Designing a minibinder against a Sphingobacterium sigma-70 factor

The starting design is a 64-residue minibinder with two strands and three helices, set against a largely helical surface of an RNA polymerase sigma-70 factor from Sphingobacterium. All structures and binding outcomes here are computer predictions, not measurements.

Target sequence: MAKHTLHIDTQLVQALKRGEAEALDALYDKYWEHLLAISYKFLKDKDHAEEVVQEVFISLWRRKDQLQIDNLPNYLATAVKFSTFRFLQSAKRRKEIEEAVYINEFVKADDKIEAKFLKEYVDGLVEELPTKCKLVFRLSRDEQMTNREISEELSISKKAVEWHITNALKAIRKGLKYLKIILF

Starting design: MKYFYYNGKEFSSDELLEIAEYIFKHMKNGKDAVLLFIIRLLKENKDDEDIIDFIVELIEKFLQ

This is the structural model for those sequences.
């Protein structure tokens, strides 16, 4: 059994190296249940385990020219374990990001007051801009118009639109630097 | 790629943009929620000169 399996695997790997996609399908059909069981043992989620197994075979296809495999079952089992580990680490980081989102909902009274003042301060910086600069900035952000659309709407060059947006951002940046120094 | 502190943990600027986008799209009054996010970033990164450039990016992207 094991020697016969290794001869079939050797033939399929050779076909894979020749770019024969049918060989990949055959290897998938042969090993997918075993690899799924390995990944599922750690993930406890069939859909995620299926994704991990699929990625193993995508990686096998990408690396087919570089393969030196003495024992394909062992190679695939090892690959699925490493891919499962990478999935778990990414899921842990995703949870940390989700936690950061939820903490933003716990509003301290001081933070809420400061956020209101920040909004009013930024609005005031925009209101102090030269008239054309203020108009271009509001069209870009409030109306979500492209520089081309603003250029056509106001009959000015796209370069002039870019210049106005750049100057608006410079003014905001300068105002925020001042705010940071004084209040924080 | 730059890194800043939020809630005592360090995040990349790309991760913080992802957080801000989620806050903006999915929380009640997304602009106010992003303003709170900005205040917290300012408080946790007082000594980092690069924080202002990142906050200008947040304002440009979410607050107008």
């Amino acid at each position: 059994m094991a020697k016969h399996t290794l001869h079939i695997d050797t033939q399929l790997v050779q076909a894979l190296k020749r770019g024969e996609a049918e060989a990949l399908d055959a290897l998938y059909d042969k090993y997918w249940e075993h690899l799924l069981a390995i990944s599922y043992k750690f993930l406890k989620d069939k859909d995620h385990a299926e994704e991990v197994v699929q990625e193993v075979f995508i990686s096998l296809w990408r690396r087919k020219d570089q393969l030196q495999i003495d024992n394909l079952p062992n190679y695939l089992a090892t690959a699925v374990k490493f891919s499962t580990f990478r999935f778990l680490q990414s899921a842990k980081r995703r949870k940390e990001i989700e936690e950061a989102v939820y903490i933003n909902e716990f509003v301290k009274a001081d933070d809420k007051i400061e956020a209101k003042f920040l909004k009013e301060y930024v609005d005031g910086l925009v209101e102090e801009l030269p008239t054309k600069c203020k108009l271009v900035f509001r069209l870009s952000r409030d109306e979500q118009m492209t520089n081309r659309e603003i250029s056509e709407e106001l009959s000015i060059s796209k370069k002039a639109v870019e210049w106005h947006i750049t100057n608006a951002l410079k003014a905001i940046r300068k105002g925020l630097k001042y705010l940071k120094i004084i209040l924080f | 790629m730059k890194y800043f502190y939020y809630n005592g943990k360090e995040f990349s600027s790309d991760e913080l943009l992802e957080i801000a986008e989620y806050i903006f799209k999915h929380m009640k009054n997304g602009k106010d929620a992003v303003l709170l996010f900005i205040i917290r970033l300012l408080k946790e990164n007082k000594d980092d000169e690069d924080i202002i450039d990142f906050i200008v990016e947040l304002i440009e992207k979410f607050l107008q």

The binder's strands and first helix lie along the target from R93 to N104. Its second helix covers the region around D111 and L118 and reaches F184, while its third helix and tail run from K180 toward R141. Throughout, residues numbered up to 64 are the binder's, and higher numbers are the target's.

1. Binder Y6 rests on target A100 and hydrogen-bonds to N104, V34 has no stable contact, and I52 lies against L176, K177 and K180. What does Y6F/V34L/I52M do? Result: The candidate ranks worse than the starting design, which is kept. No reliable pose emerges, so contacts cannot explain the loss. Removing the Y6 hydroxyl or making residue 52 more flexible might contribute.

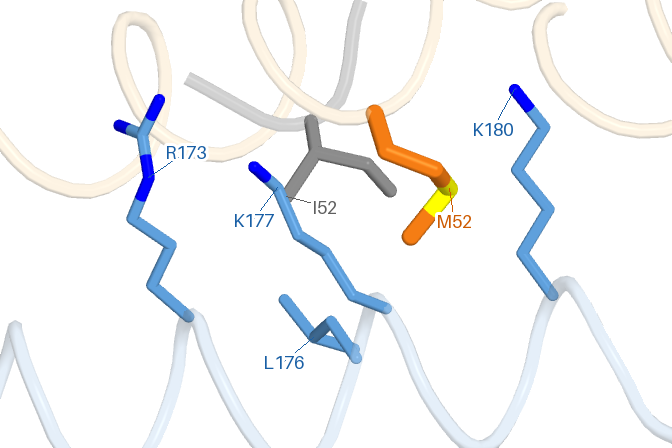
Binder I52M beside target R173, L176, K177 and K180, with the old side chain gray, the new one orange and target residues blue. Throughout, dashed lines are the polar contacts of just the one model drawn; the description keeps to bonds found in a majority of the models.

2. The binder's E10 backbone hydrogen-bonds to target R93, while E15 forms a salt bridge with R93 and touches I97. What follows from reversing both charges with E10K/E15R? Result: Computed binding is about level, and the starting design stays. K10 has no lasting contact. R15 sits near the like-charged R93 but bonds to its backbone and pairs with E96, which may offset the lost bridge.

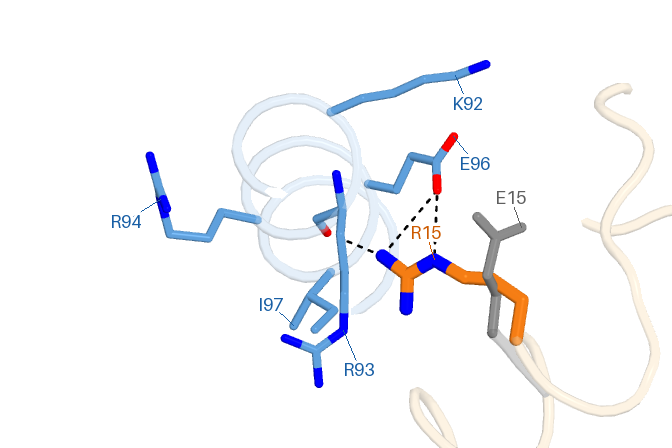
Binder E15R with target R93, E96 and I97.

3. In the third helix, binder E60 forms a salt bridge with target R141 and leans on L169. How does the shorter acid of E60D fare? Result: It gives a large predicted gain and becomes the best design so far. D60 keeps both partners, so the contacts alone do not explain the change. Perhaps the shorter side chain holds its charge against R141 with less freedom to lose.

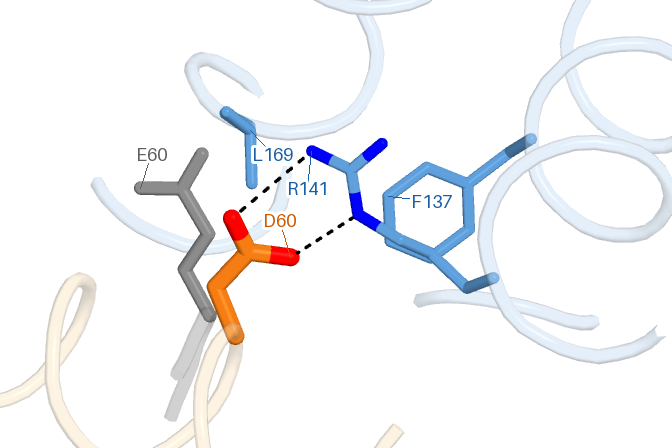
Binder E60D with target F137, R141 and L169.

4. Binder I19 touches target I97 and V101, and I51 touches K180. R40 pairs with D111 and bonds to the backbones of I103 and F106. What happens with I19G/R40Q/I51Q? Result: The ranking hardly moves, and the substitutions are dropped. G19 and Q40 only graze the target, while Q51 adds a hydrogen bond to K180. Either the old contacts are dispensable or new ones, including Y6 and L16 against I97, compensate.

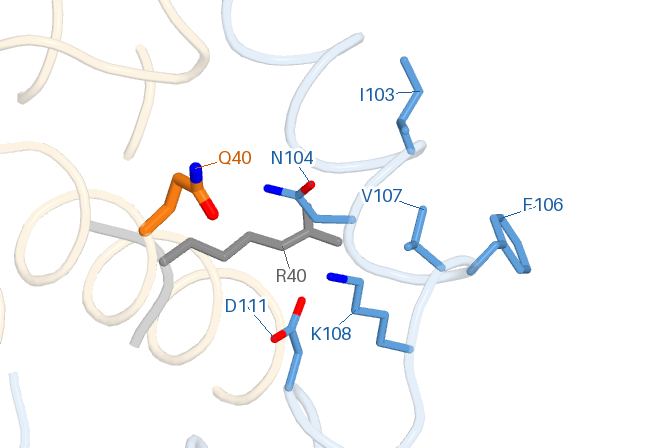
Binder R40Q with target I103, N104, F106 and D111.

5. Binder E15 pairs with target R93, K43 pairs with D111 and E114 and touches F184, and V56 meets R173. How does the chemically conservative E15D/K43R/V56I compare? Result: Computed binding goes down sharply, so the E60D design stays. The candidate cannot be placed with confidence, leaving the cause open. Since every charge is preserved, side-chain length or shape probably matters at one or more of these sites.

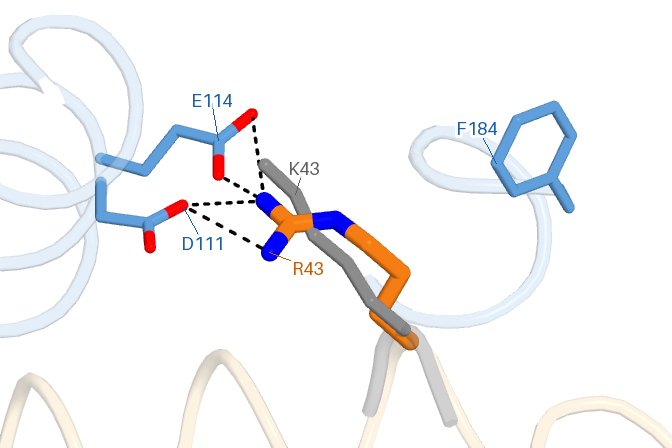
Binder K43R with target D111, E114 and F184.

6. Binder L42 touches target F184, the D48 backbone bonds to K180, and I52 sits among R173, L176, K177 and K180. What is the effect of L42F/D48L/I52K? Result: It comes out far behind in the prediction and is discarded. There is no trustworthy pose, but removing an acid and adding a lysine beside this basic patch plausibly creates repulsion.

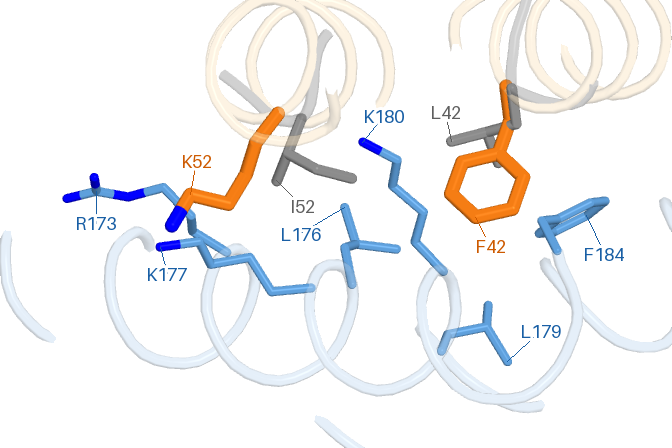
Binder I52K and L42F, laid onto the earlier design's pose, with target R173, L176, K177, K180 and F184.

7. Binder I38 touches target L118, the K46 backbone bonds to K180, and I52 occupies the patch around L176. Where does I38L/K46A/I52F rank? Result: It ranks far worse and is not kept. A46 retains the backbone bond and F52 the same neighbors, but L38 nearly leaves L118, and D48 and I51 lose K180. The bulky ring may shift the third helix, though its effect is not isolated.

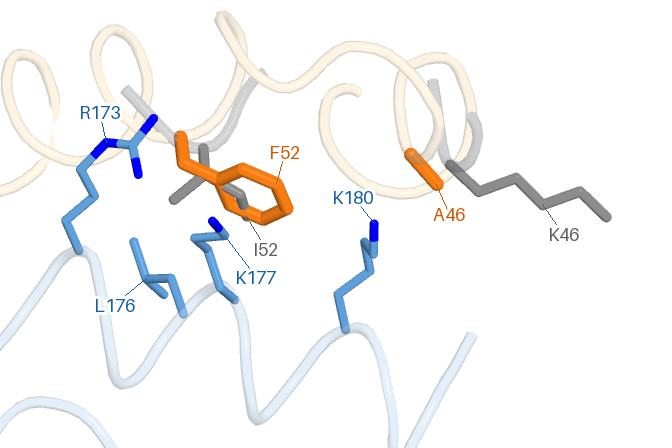
Binder I52F and K46A with target R173, L176, K177 and K180.

8. At the binder's ends, M1 makes no consistent contact and Q64 lies against target F137 and R141. What does M1S/Q64F change? Result: It is predicted to improve binding, and both substitutions carry forward. S1 stays off the interface, while F64 keeps the old partners and adds V122, V126 and I172. An aromatic ring filling this hydrophobic patch is the likelier cause, although the two changes are tested only together.

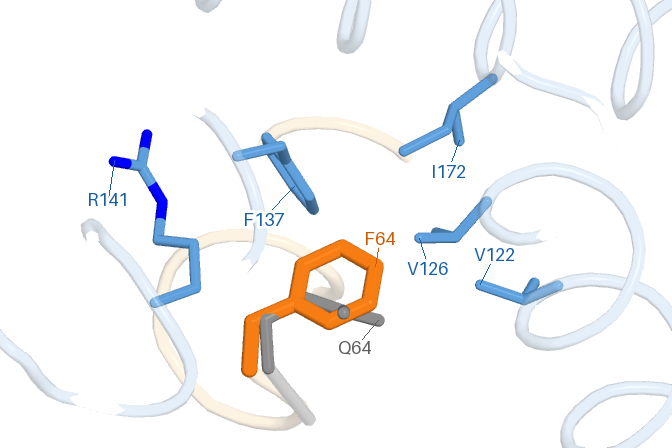
Binder Q64F with target V122, V126, F137, R141 and I172.

9. Binder I39 nestles among target D111, E114, A115 and L118, the D48 backbone bonds to K180, and I59 touches V122 and L176. How does I39L/D48K/I59N fare? Result: The predicted loss is large, and the candidate is set aside. K48 keeps the backbone bond, but L39 and I38 lose L118, and N59 only brushes V122. Thinner hydrophobic packing is a likely cost, and positive charge near K180 may add to it.

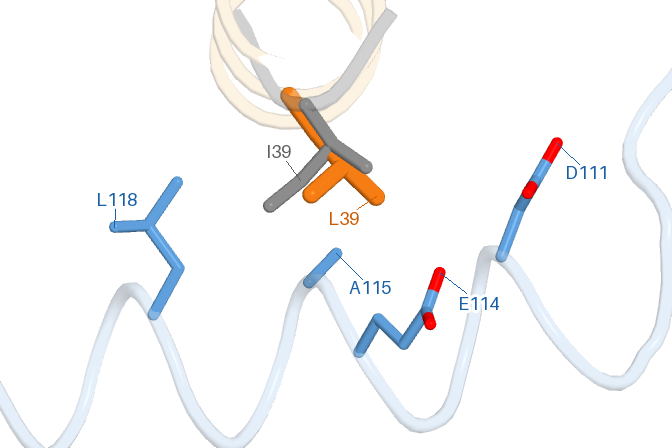
Binder I39L with target D111, E114, A115 and L118.

10. Binder E18 now only skims target I97, while L35 lies on L118 and K119. What comes of E18Q/L35R? Result: The prediction is essentially unchanged, and neither is adopted. Q18 remains marginal, and R35 keeps the leucine's partners and adds A115. The hydrocarbon stem of arginine can probably stand in for leucine here.

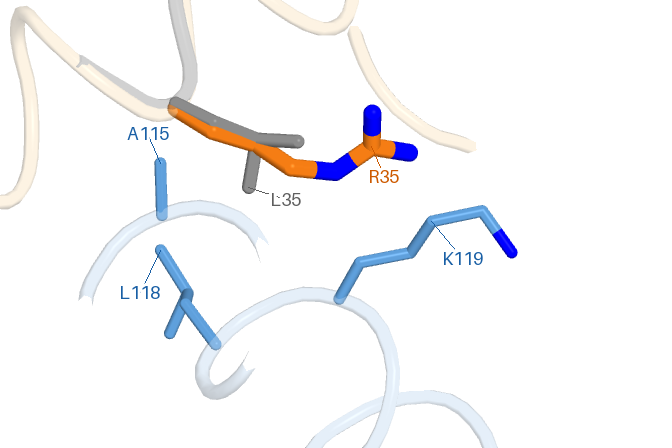
Binder L35R with target A115, L118 and K119.

11. In the loop between the strands, binder N7 touches target I103. What does N7R do alone? Result: It ranks about level with the best design so far, which stays. R7 bonds to the backbone of Y102, while Y6 loses its bond to N104, and I19 and I23 give up some packing. This looks like an even trade.

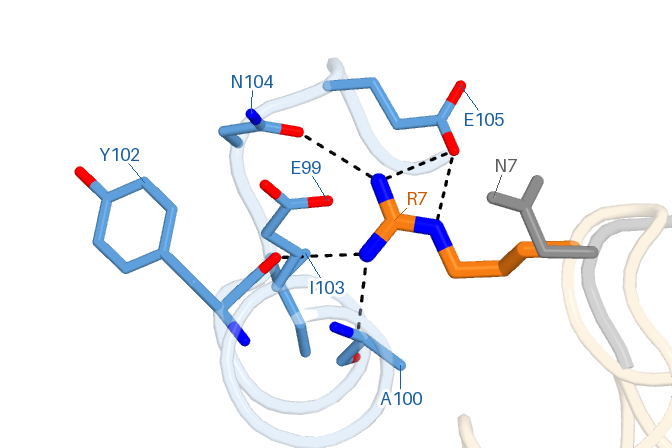
Binder N7R with target Y102, I103 and N104.

12. Binder A20 has no regular target partner, E49 grazes K180, and I52 contacts R173, L176, K177 and K180. How does A20G/E49D/I52L compare? Result: Computed binding goes up, and all three are kept. G20 stays out of contact and L52 holds the same patch, while D49 forms salt bridges with K177 and K180 and a backbone hydrogen bond to R173. Better charge pairing is a plausible reason, but the other substitutions may share the credit.

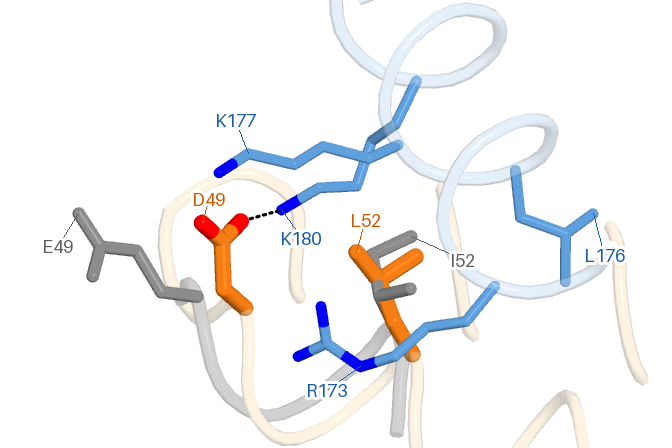
Binder I52L and E49D with target R173, L176, K177 and K180.

13. Binder F11 covers target R93, I97 and A100, F37 brushes N104, and L52 sits in the patch around L176. What happens with F11W/F37L/L52V? Result: There is no clear predicted gain or loss, so nothing is carried over. V52 keeps the leucine's partners, L37 stays peripheral and W11 retains only A100, with E18 replacing E15 in pairing with R93. A smaller aliphatic residue seems acceptable at 52.

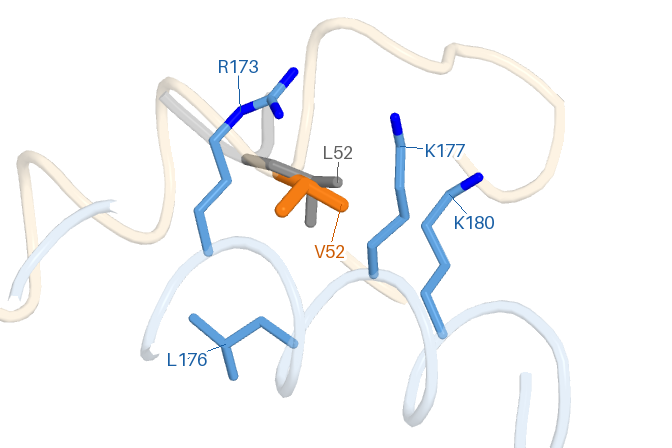
Binder L52V with target R173, L176, K177 and K180.

14. Binder I39 contacts target D111, E114, A115 and L118, and L52 spans R173 to K180. What is the effect of I39V/L52P? Result: The pair is predicted to impair binding and is dropped. V39 trades D111 for F184, P52 scarcely reaches R173, and D49 loses its bonds to R173 and K177. Proline may distort this part of the third helix, though the smaller V39 could also contribute.

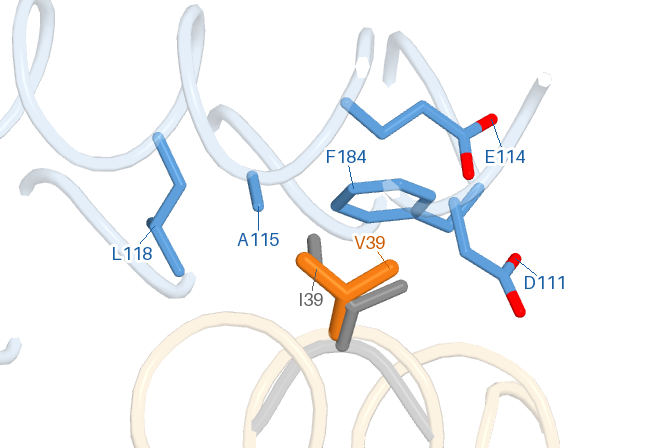
Binder I39V with target D111, E114, A115, L118 and F184.

15. Binder N29 and D32 lack stable contacts, while L36 touches target V107, D111, K112 and A115. Where does N29D/D32E/L36I rank? Result: It comes out ahead in the prediction and becomes the best design so far. D29 stays free, E32 reaches K112, and I36 keeps just V107 and D111, while K43 loses its bridge to D111. The longer acid may suit the positive K112, but no salt bridge appears there, and the contacts give no clear explanation.

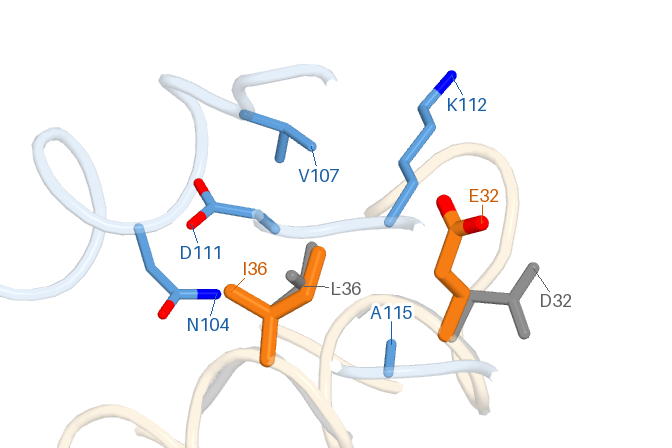
Binder L36I and D32E with target V107, D111, K112 and A115.

16. Binder I39 now rests on target E114, A115, L118 and F184, N45 grazes K180, and V56 touches L169 and R173. What does I39Q/N45P/V56Y do? Result: Computed binding goes down steeply, and the candidate is discarded. Q39 hydrogen-bonds to D111, E114 and the A115 backbone but leaves L118 and F184. P45 has no lasting contact, and Y56 swaps R173 for I172. The polar bonds may not repay the lost hydrophobic packing, and the proline or bulky tyrosine could add strain.

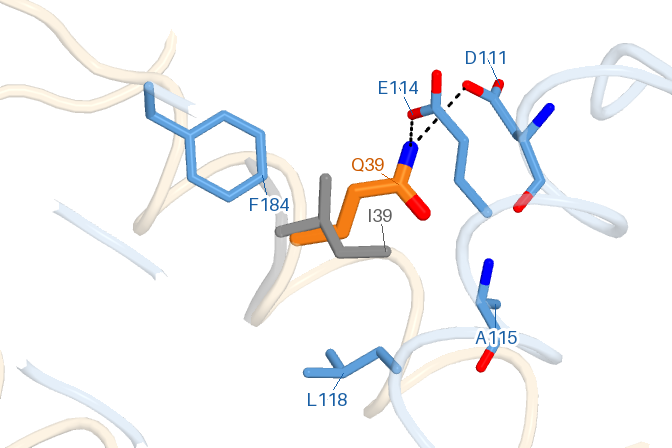
Binder I39Q with target D111, E114, A115, L118 and F184.

17. Binder N7 touches target I103 and Y22 touches V101. R40 pairs with D111 and bonds to N104 and the backbones of I103 and F106. How does N7R/Y22L/R40H fare? Result: Predicted binding holds about steady, and the substitutions are not adopted. R7 and L22 keep the same partners, whereas H40 merely brushes D111. As in candidate 4, the R40 network seems to matter less than its appearance suggests.

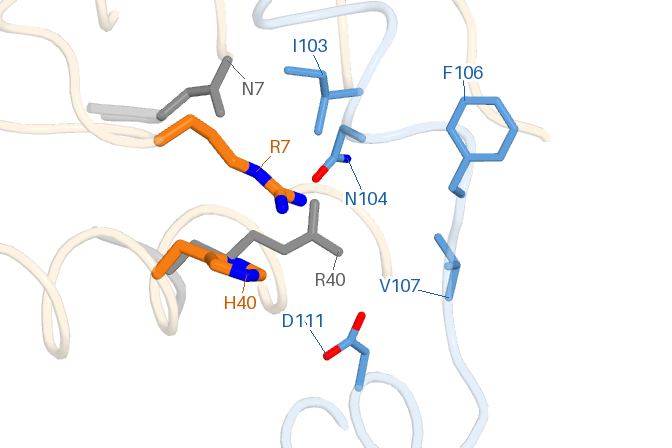
Binder R40H and N7R with target I103, N104, F106 and D111.

The best design overall is candidate 15, which carries M1S/A20G/N29D/D32E/L36I/E49D/I52L/E60D/Q64F. It ranks far better than the start, and its interface is predicted with confidence.

Final design: SKYFYYNGKEFSSDELLEIGEYIFKHMKDGKEAVLIFIIRLLKENKDDDDILDFIVELIDKFLF

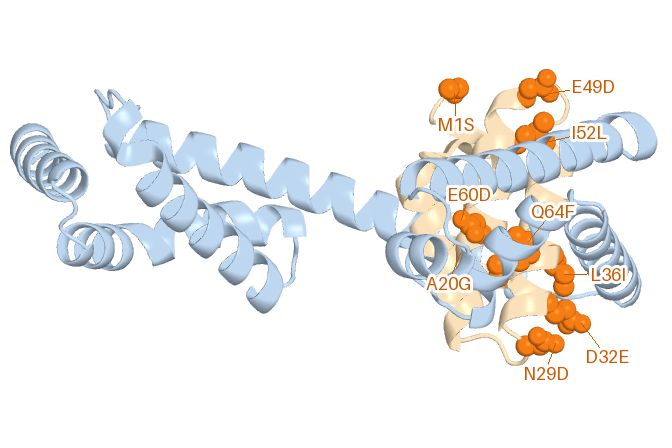
The final complex, with the target pale blue, the binder pale orange and side chains that differ from the start as orange spheres.

The predictions favor a binder whose third helix and tail combine short acids with hydrophobic packing. The clearest preference is aspartate at 60, facing target R141, the only gain traced to a single substitution. Gains from combined changes also support phenylalanine at 64 against V122, V126, F137 and I172, and aspartate at 49 beside K177 and K180. Position 52 appears to suit leucine, valine or isoleucine against L176, whereas candidates with methionine, lysine, phenylalanine or proline there all fall behind.

On the second helix, the predictions favor isoleucine at 39 against target A115 and L118, along with E32 and I36, which arrive together with D29. Binder positions 7, 11, 22, 35 and 40 look more tolerant. The losses all involve several substitutions, so their lessons are tentative. They favor keeping K43 near target E114, D48 near K180, a small V56 and a hydrophobic I59, and they argue against adding positive charge beside the target's R173 to K180 patch or trading hydrophobic contact with L118 for polar bonds.